Designing a helical minibinder against an antibiotic biosynthesis monooxygenase

The target is an antibiotic biosynthesis monooxygenase from Actinomycetes, possibly one domain of the full protein. Its site combines exposed strands with neighboring helices, and the binder has 79 residues in two helices. All structures and binding effects here are computational predictions, with nothing measured.

Target sequence: MFTFINRFTVSGDPVEFEQVLARLHGFMKAQPGYGSHQLYRSKKDPQIYVEIAHWDDPDAHRTAVSSPGFAERIGELRQLTTADPAPFAAVELAEVPA

Starting binder: SEEEELKRAELKRRYERAEMKYTQVYMHHAKLFGELYMAEPEGDKKEAKKVRKELKKAGKKLEKAYEEYAKAKEAYEAQ

Predicted structure:
Amino acid sequence: MFTFINRFTVSGDPVEFEQVLARLHGFMKAQPGYGSHQLYRSKKDPQIYVEIAHWDDPDAHRTAVSSPGFAERIGELRQLTTADPAPFAAVELAEVPA
Amino acid sequence: SEEEELKRAELKRRYERAEMKYTQVYMHHAKLFGELYMAEPEGDKKEAKKVRKELKKAGKKLEKAYEEYAKAKEAYEAQ
């Protein structure tokens, strides 16, 4: 499993951002190796969103983001927000005796 | 054994670092591809030429990053 986390700092209209992102996710959902995603909005700063996405592997994710279909849809999103994307590994913390 | 567990942990760290680098590089390449995709229809020849030059450079880095990622993945999975 490949975990990809993206922090959006929305500079445009958050309502428009959510609509554009939904269209992009509709495209991504149909791509080979897509798993799932969750989207969160900061209660402290409503211009901040965090997306957690799961893909089968980074090759599947690369294929999706390198496609013309992604390129034609990401342009609108980039007008509304900046992003800070990166892969993440799951961490299991050691159990500490009471 | 402890030696086998330490080797597997080291191979895992190398694999994870290579995956991180590969991800960074293909995301940058994809960003440049998207910029070129937008620039060419608008007829901005100066911007398109600049982006094509950067895209070629990013493509070479991506080939290298993928090769290192594939090697590190194979080494880890052979354990």

At the start, the binder's first helix lies across the target's strand residues Phe2, Phe4, Pro85 and Pro87 and its helical stretch from Pro58 to Arg78. The second helix adds contacts with target Pro58 and Arg62. Each trial mutates the baseline, the best binder so far, which is initially this starting design.

Trial 1 combines Glu19Gln and Phe33Asn, and the predicted effect is strongly negative. In the baseline, binder Glu19 rests on target Phe2 and Pro58, and binder Phe33 on target Pro68 and Ala71. The variant cannot be placed reliably, so we cannot tell whether the lost charge or the lost ring matters more.

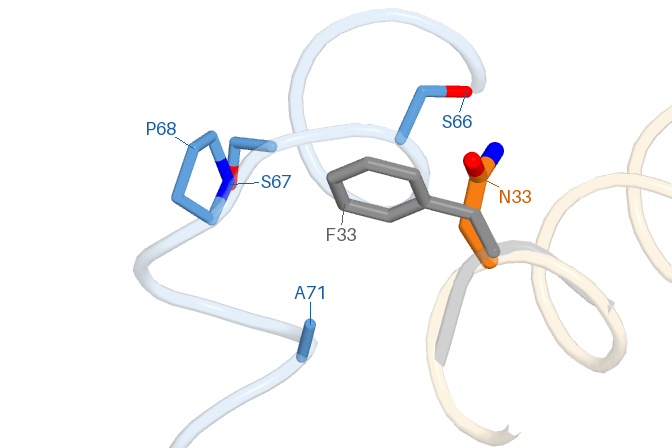
Phe33Asn near target Ser66, Pro68 and Ala71, with the old side chain gray, the new one orange and target residues blue. Throughout, dashed lines are the polar contacts of just the one model drawn; only those that persist from model to model count as bonds in the text.

Trial 2, with Glu19Asp, Ala30Gln, Tyr37Phe and Leu62Lys, ranks far worse. Its pose is uncertain, but the old contacts suggest hazards: glutamine may crowd target Val65 where alanine fitted, and lysine puts a positive charge where leucine met target Arg62.

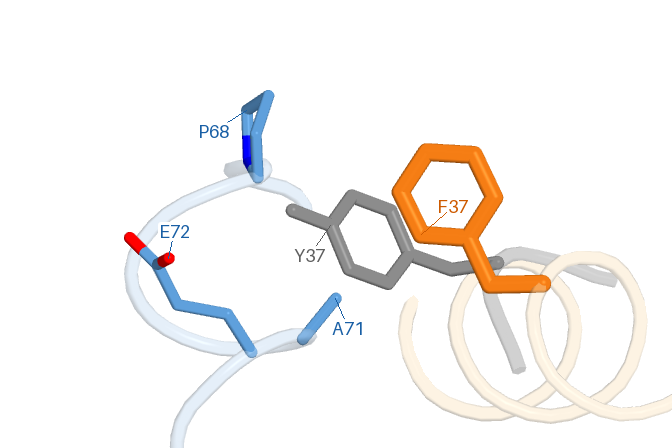
Tyr37Phe beside target Pro68, Ala71 and Glu72.

Trial 3 pairs Glu19Asp with Tyr22Arg and is expected to reduce affinity sharply. The shorter aspartate loses target Phe2 and Pro58. Binder Arg22 forms a salt bridge to target Asp59, but gives up the tyrosine's packing and hydrogen bond with target Arg62. The new charge pair seems a poor exchange, especially as binder Tyr26 and Tyr69 also stop packing against target Pro58.

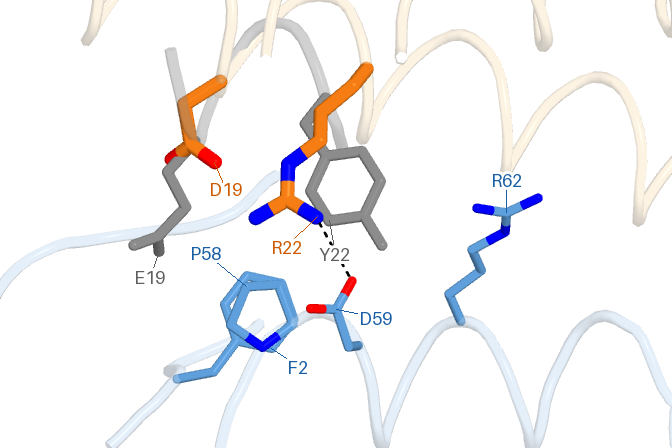
Tyr22Arg and Glu19Asp with target Phe2, Pro58, Asp59 and Arg62.

Trial 4 introduces Met20Ile, Ala30Gln, Tyr37Phe and Tyr69Gly, and is much less likely to bind, by the model. No dependable pose emerges. Binder Met20 had covered target Pro87 and binder Tyr69 target Pro58; glycine removes the latter side chain and may loosen the helix too.

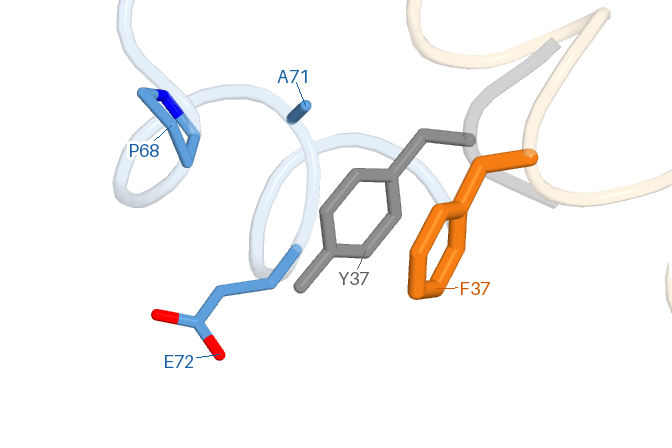
Tyr37Phe with target Pro68, Ala71 and Glu72.

In trial 5, Tyr22His with Tyr26Ile is computed to be highly unfavorable. Binder Tyr22 had hydrogen-bonded to target Asp59 and Arg62, and binder Tyr26 to target His61 and the Pro58 backbone. Histidine has less reach and isoleucine no polar group, which may explain why the model finds no convincing placement.

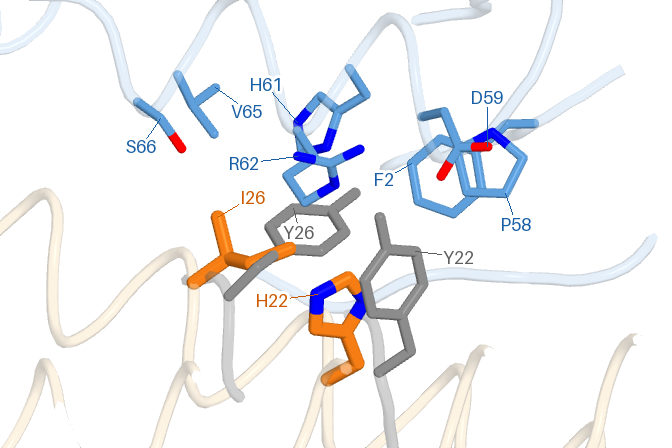
Tyr26Ile and Tyr22His near target Pro58, Asp59, His61 and Arg62.

Trial 6 makes Glu19Phe and Tyr26Glu, and ranks much worse, again without a trustworthy pose. A flexible, charged glutamate is probably a poor substitute for a ring that lay against target Pro58, His61, Arg62 and Val65, though the added bulk at binder position 19 could share the blame.

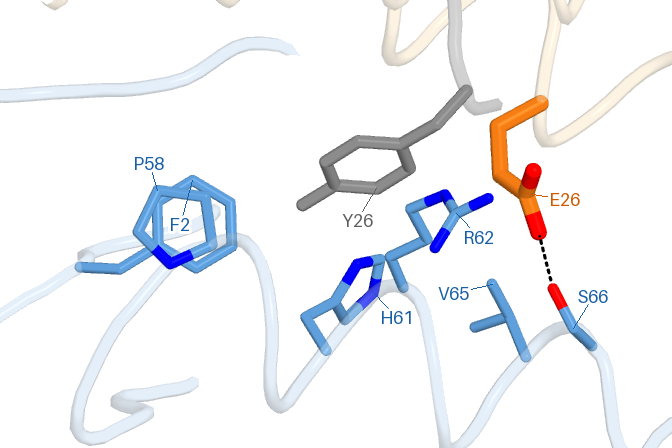
Tyr26Glu among target Pro58, His61, Arg62 and Val65.

For trial 7, Glu19Lys plus Phe33Asn, the predicted effect is heavily negative. As in trial 1, the binder is not placed with confidence. Asparagine may suit the nonpolar target Pro68 and Ala71 poorly, but both trials also replace binder Glu19.

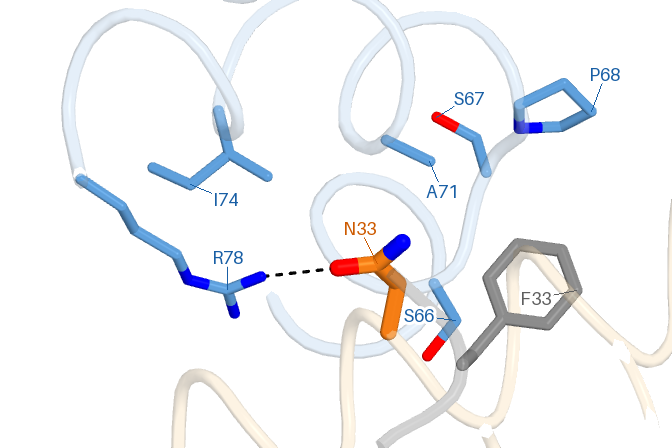
Phe33Asn near target Pro68, Ala71 and Ile74.

Trial 8, Thr23Ile with Leu62Ile, ranks worse. Binder Ile23 keeps target Phe2 and Pro87 but trades Phe4 for Pro58, while binder Glu19 loses target Phe2. Binder Ile62 only grazes target Arg62. Both positions may be sensitive to side-chain shape.

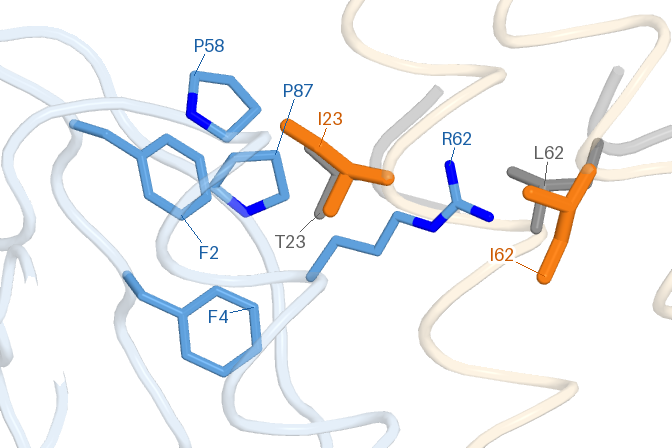
Thr23Ile and Leu62Ile with target Phe2, Phe4, Pro58, Arg62 and Pro87.

Trial 9 brings Tyr37Lys and Tyr66Phe, which are expected to reduce affinity greatly. Lysine retains target Ala71 but loses Pro68 and Glu72. Binder Phe66 settles onto target Pro58, Asp59 and Arg62, yet binder Tyr22, Thr23 and Leu62 each lose packing. The gain appears to come at the expense of established contacts.

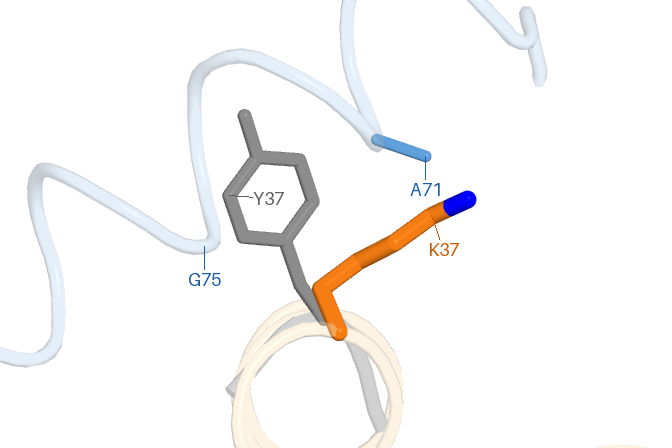
Tyr37Lys beside target Ala71 and Gly75.

Trial 10 combines Lys31Tyr and Glu35Asp, and is expected to enhance affinity. Binder Lys31 had only leaned on target Arg78, a like charge. The tyrosine packs against target Ile74, Arg78, Ala83 and Pro85 and hydrogen-bonds to Asn6. Binder Asp35 makes a salt bridge to target Arg78, where glutamate had no lasting contact. Binder Ala30 also gains target Phe70, and binder Met38 gains target Gly75 and Glu76, though some packing on target Pro58 and Pro68 goes. Either mutation could contribute, and both enter the baseline.

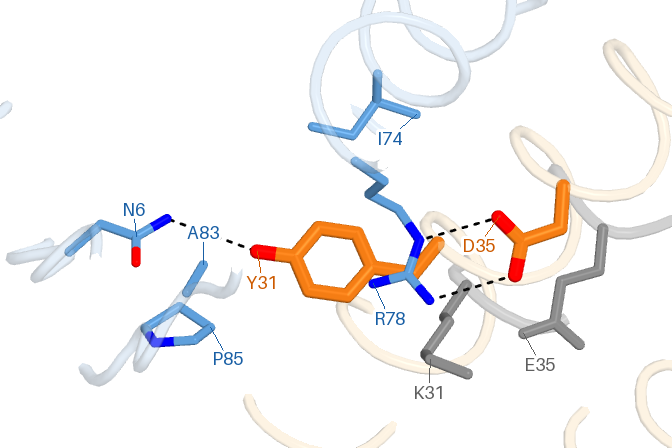
Lys31Tyr and Glu35Asp with target Asn6, Ile74, Arg78, Ala83 and Pro85.

Trial 11, with Glu19Arg, Tyr26Glu, Leu62Phe and Tyr66Ile, ranks far below this new baseline. Binder Glu26 still hydrogen-bonds to target His61, but loses the ring's packing there and its bond to the Pro58 backbone. Binder Arg19 merely brushes the target, and binder Tyr22 loses its bond to target Asp59. Packing of both second-helix replacements on target Arg62 apparently cannot compensate.

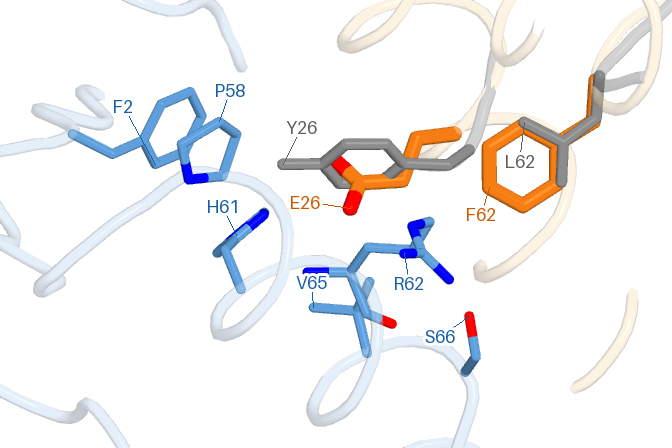
Tyr26Glu and Leu62Phe near target Pro58, His61, Arg62 and Val65.

In trial 12, Glu19Ser, Tyr22Ser, Asp35Ser and Tyr66Trp are computed to be very unfavorable. The serines seem too short: the binder loses Tyr22's hold on target Pro58, Asp59 and Arg62, Glu19's packing, and the salt bridge to target Arg78. Tryptophan reaches target Asp59 and Arg62 without rescuing the design.

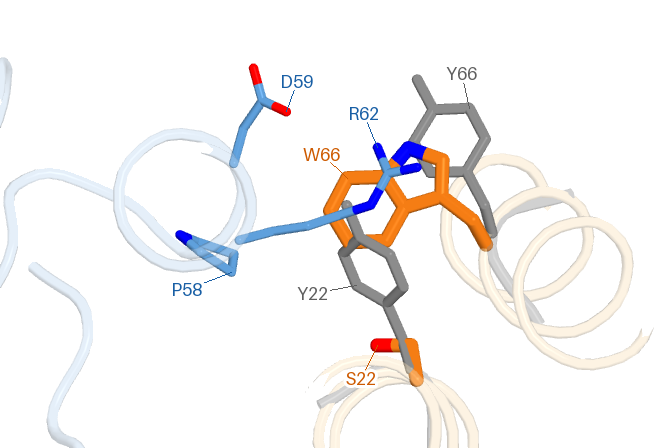
Tyr66Trp and Tyr22Ser with target Pro58, Asp59 and Arg62.

Trial 13, Ala30Ser with Leu62Phe, is less likely to bind, by the model. Serine keeps target Val65 and Phe70 and adds a hydrogen bond to the Val65 backbone, while phenylalanine still meets target Arg62. The contacts do not explain the decline.

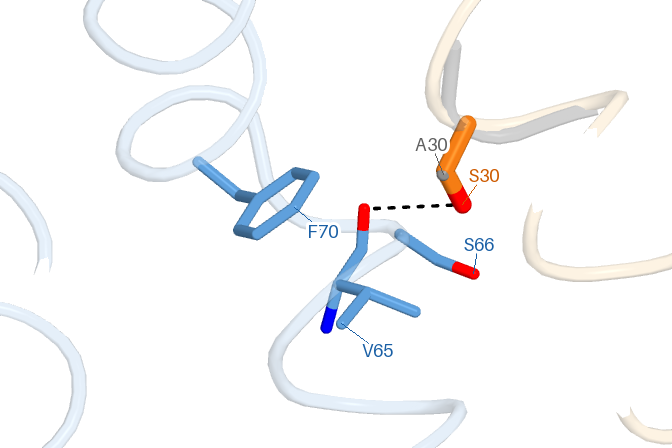
Ala30Ser beside target Val65, Ser66 and Phe70.

Trial 14 makes Tyr31Lys and Glu77Lys, and the predicted effect is negative. Binder Lys31 loses target Asn6, Ile74, Ala83 and Pro85 and again puts a positive charge near Arg78. Binder position 77 has no stable target contact in either form, so the result suggests that Tyr31 matters even with Asp35 present.

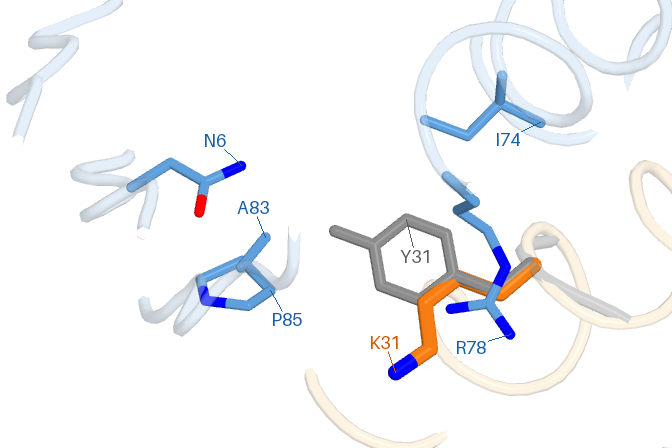
Tyr31Lys with target Asn6, Ile74, Arg78, Ala83 and Pro85.

Trial 15 introduces Tyr22Phe, Thr23Gly, Tyr26His and Tyr69Ala, and ranks far worse. Phenylalanine lacks the hydroxyl that bonded to target Asp59 and Arg62, glycine abandons target Phe4 and Pro87, and alanine leaves target Pro58. Histidine bonds to target Ser66 instead of Pro58 and His61. These losses probably add up.

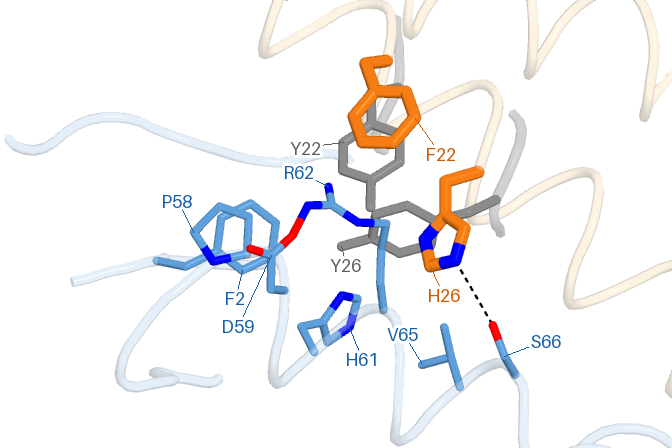
Tyr26His and Tyr22Phe near target Pro58, Asp59, His61, Arg62 and Ser66.

Trial 16, with Glu4Ser, Thr23Val, Phe33Leu and Pro41Lys, is computed to be favorable. Valine has threonine's shape without the hydroxyl, and adds target Phe2 to the baseline's Phe4 and Pro87, a plausible match for this nonpolar patch. Binder Leu33 shifts from target Ala71 to Ser66, and binder Tyr37 also leaves target Ala71. Binder Ser4 stays off the interface and Lys41 just skims target Glu76, although removing proline may steady the helix. None can be credited alone, and all four are carried forward.

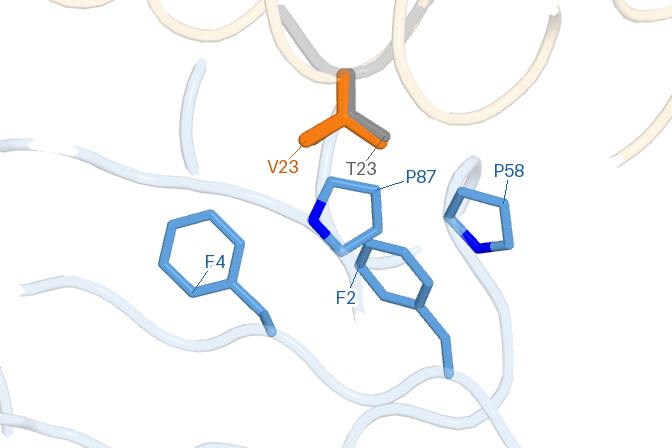
Thr23Val with target Phe2, Phe4, Pro58 and Pro87.

Trial 17 combines Glu2Leu, Arg14Glu, Tyr26Val and Glu42Arg, and is expected to reduce affinity. Binder Val26 keeps only target Arg62, losing the tyrosine's hydrogen bonds. Binder Tyr22 and Tyr31 also lose bonds to target Arg62 and Asn6, respectively. The other mutated positions have little or no target contact, making Tyr26Val the likeliest cause.

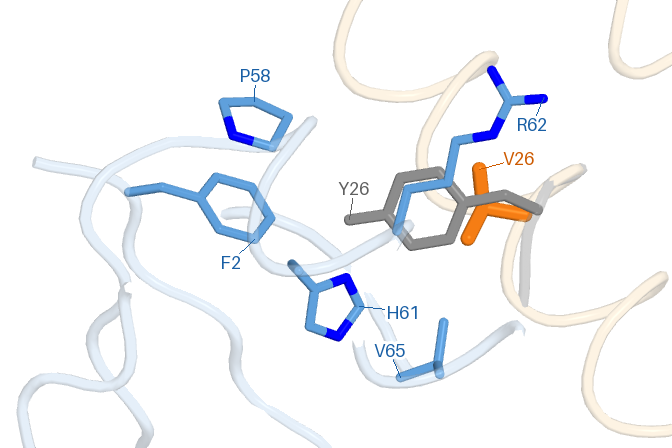
Tyr26Val among target Pro58, His61, Arg62 and Val65.

The best design overall comes from trial 16 and carries Glu4Ser, Thr23Val, Lys31Tyr, Phe33Leu, Glu35Asp and Pro41Lys. It ranks far better than the start, with a confidently predicted interface.

Final binder: SEESELKRAELKRRYERAEMKYVQVYMHHAYLLGDLYMAEKEGDKKEAKKVRKELKKAGKKLEKAYEEYAKAKEAYEAQ

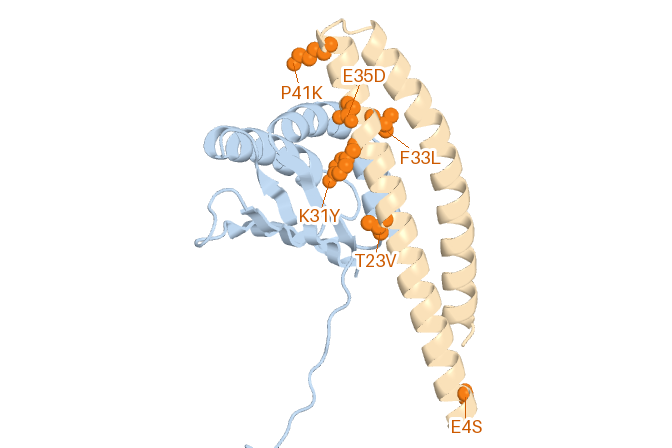
The final complex, with the target pale blue, the binder pale orange and the side chains that differ from the start as orange spheres.

The predictions favor a binder whose first helix presents tyrosines that both pack and hydrogen-bond: Tyr22 at target Asp59 and Arg62, Tyr26 at target His61 and the Pro58 backbone, and Tyr31 at target Asn6 and the surface from Ile74 to Pro85. Target Arg78 appears to prefer an acidic partner such as binder Asp35 to a neighboring lysine. The target's Phe2, Phe4, Pro85 and Pro87 suit nonpolar side chains, supplied by binder Met20, Val23 and Met27, while target Val65 and Phe70 suit the small binder Ala30.

The predictions also favor keeping binder Glu19, Tyr37, Leu62 and Tyr69, although none was changed alone. What they discourage is shrinking the interface tyrosines, putting polar residues at binder positions 30 and 33, or accepting a new salt bridge or edge contact at the cost of the packing around target Pro58 and Arg62.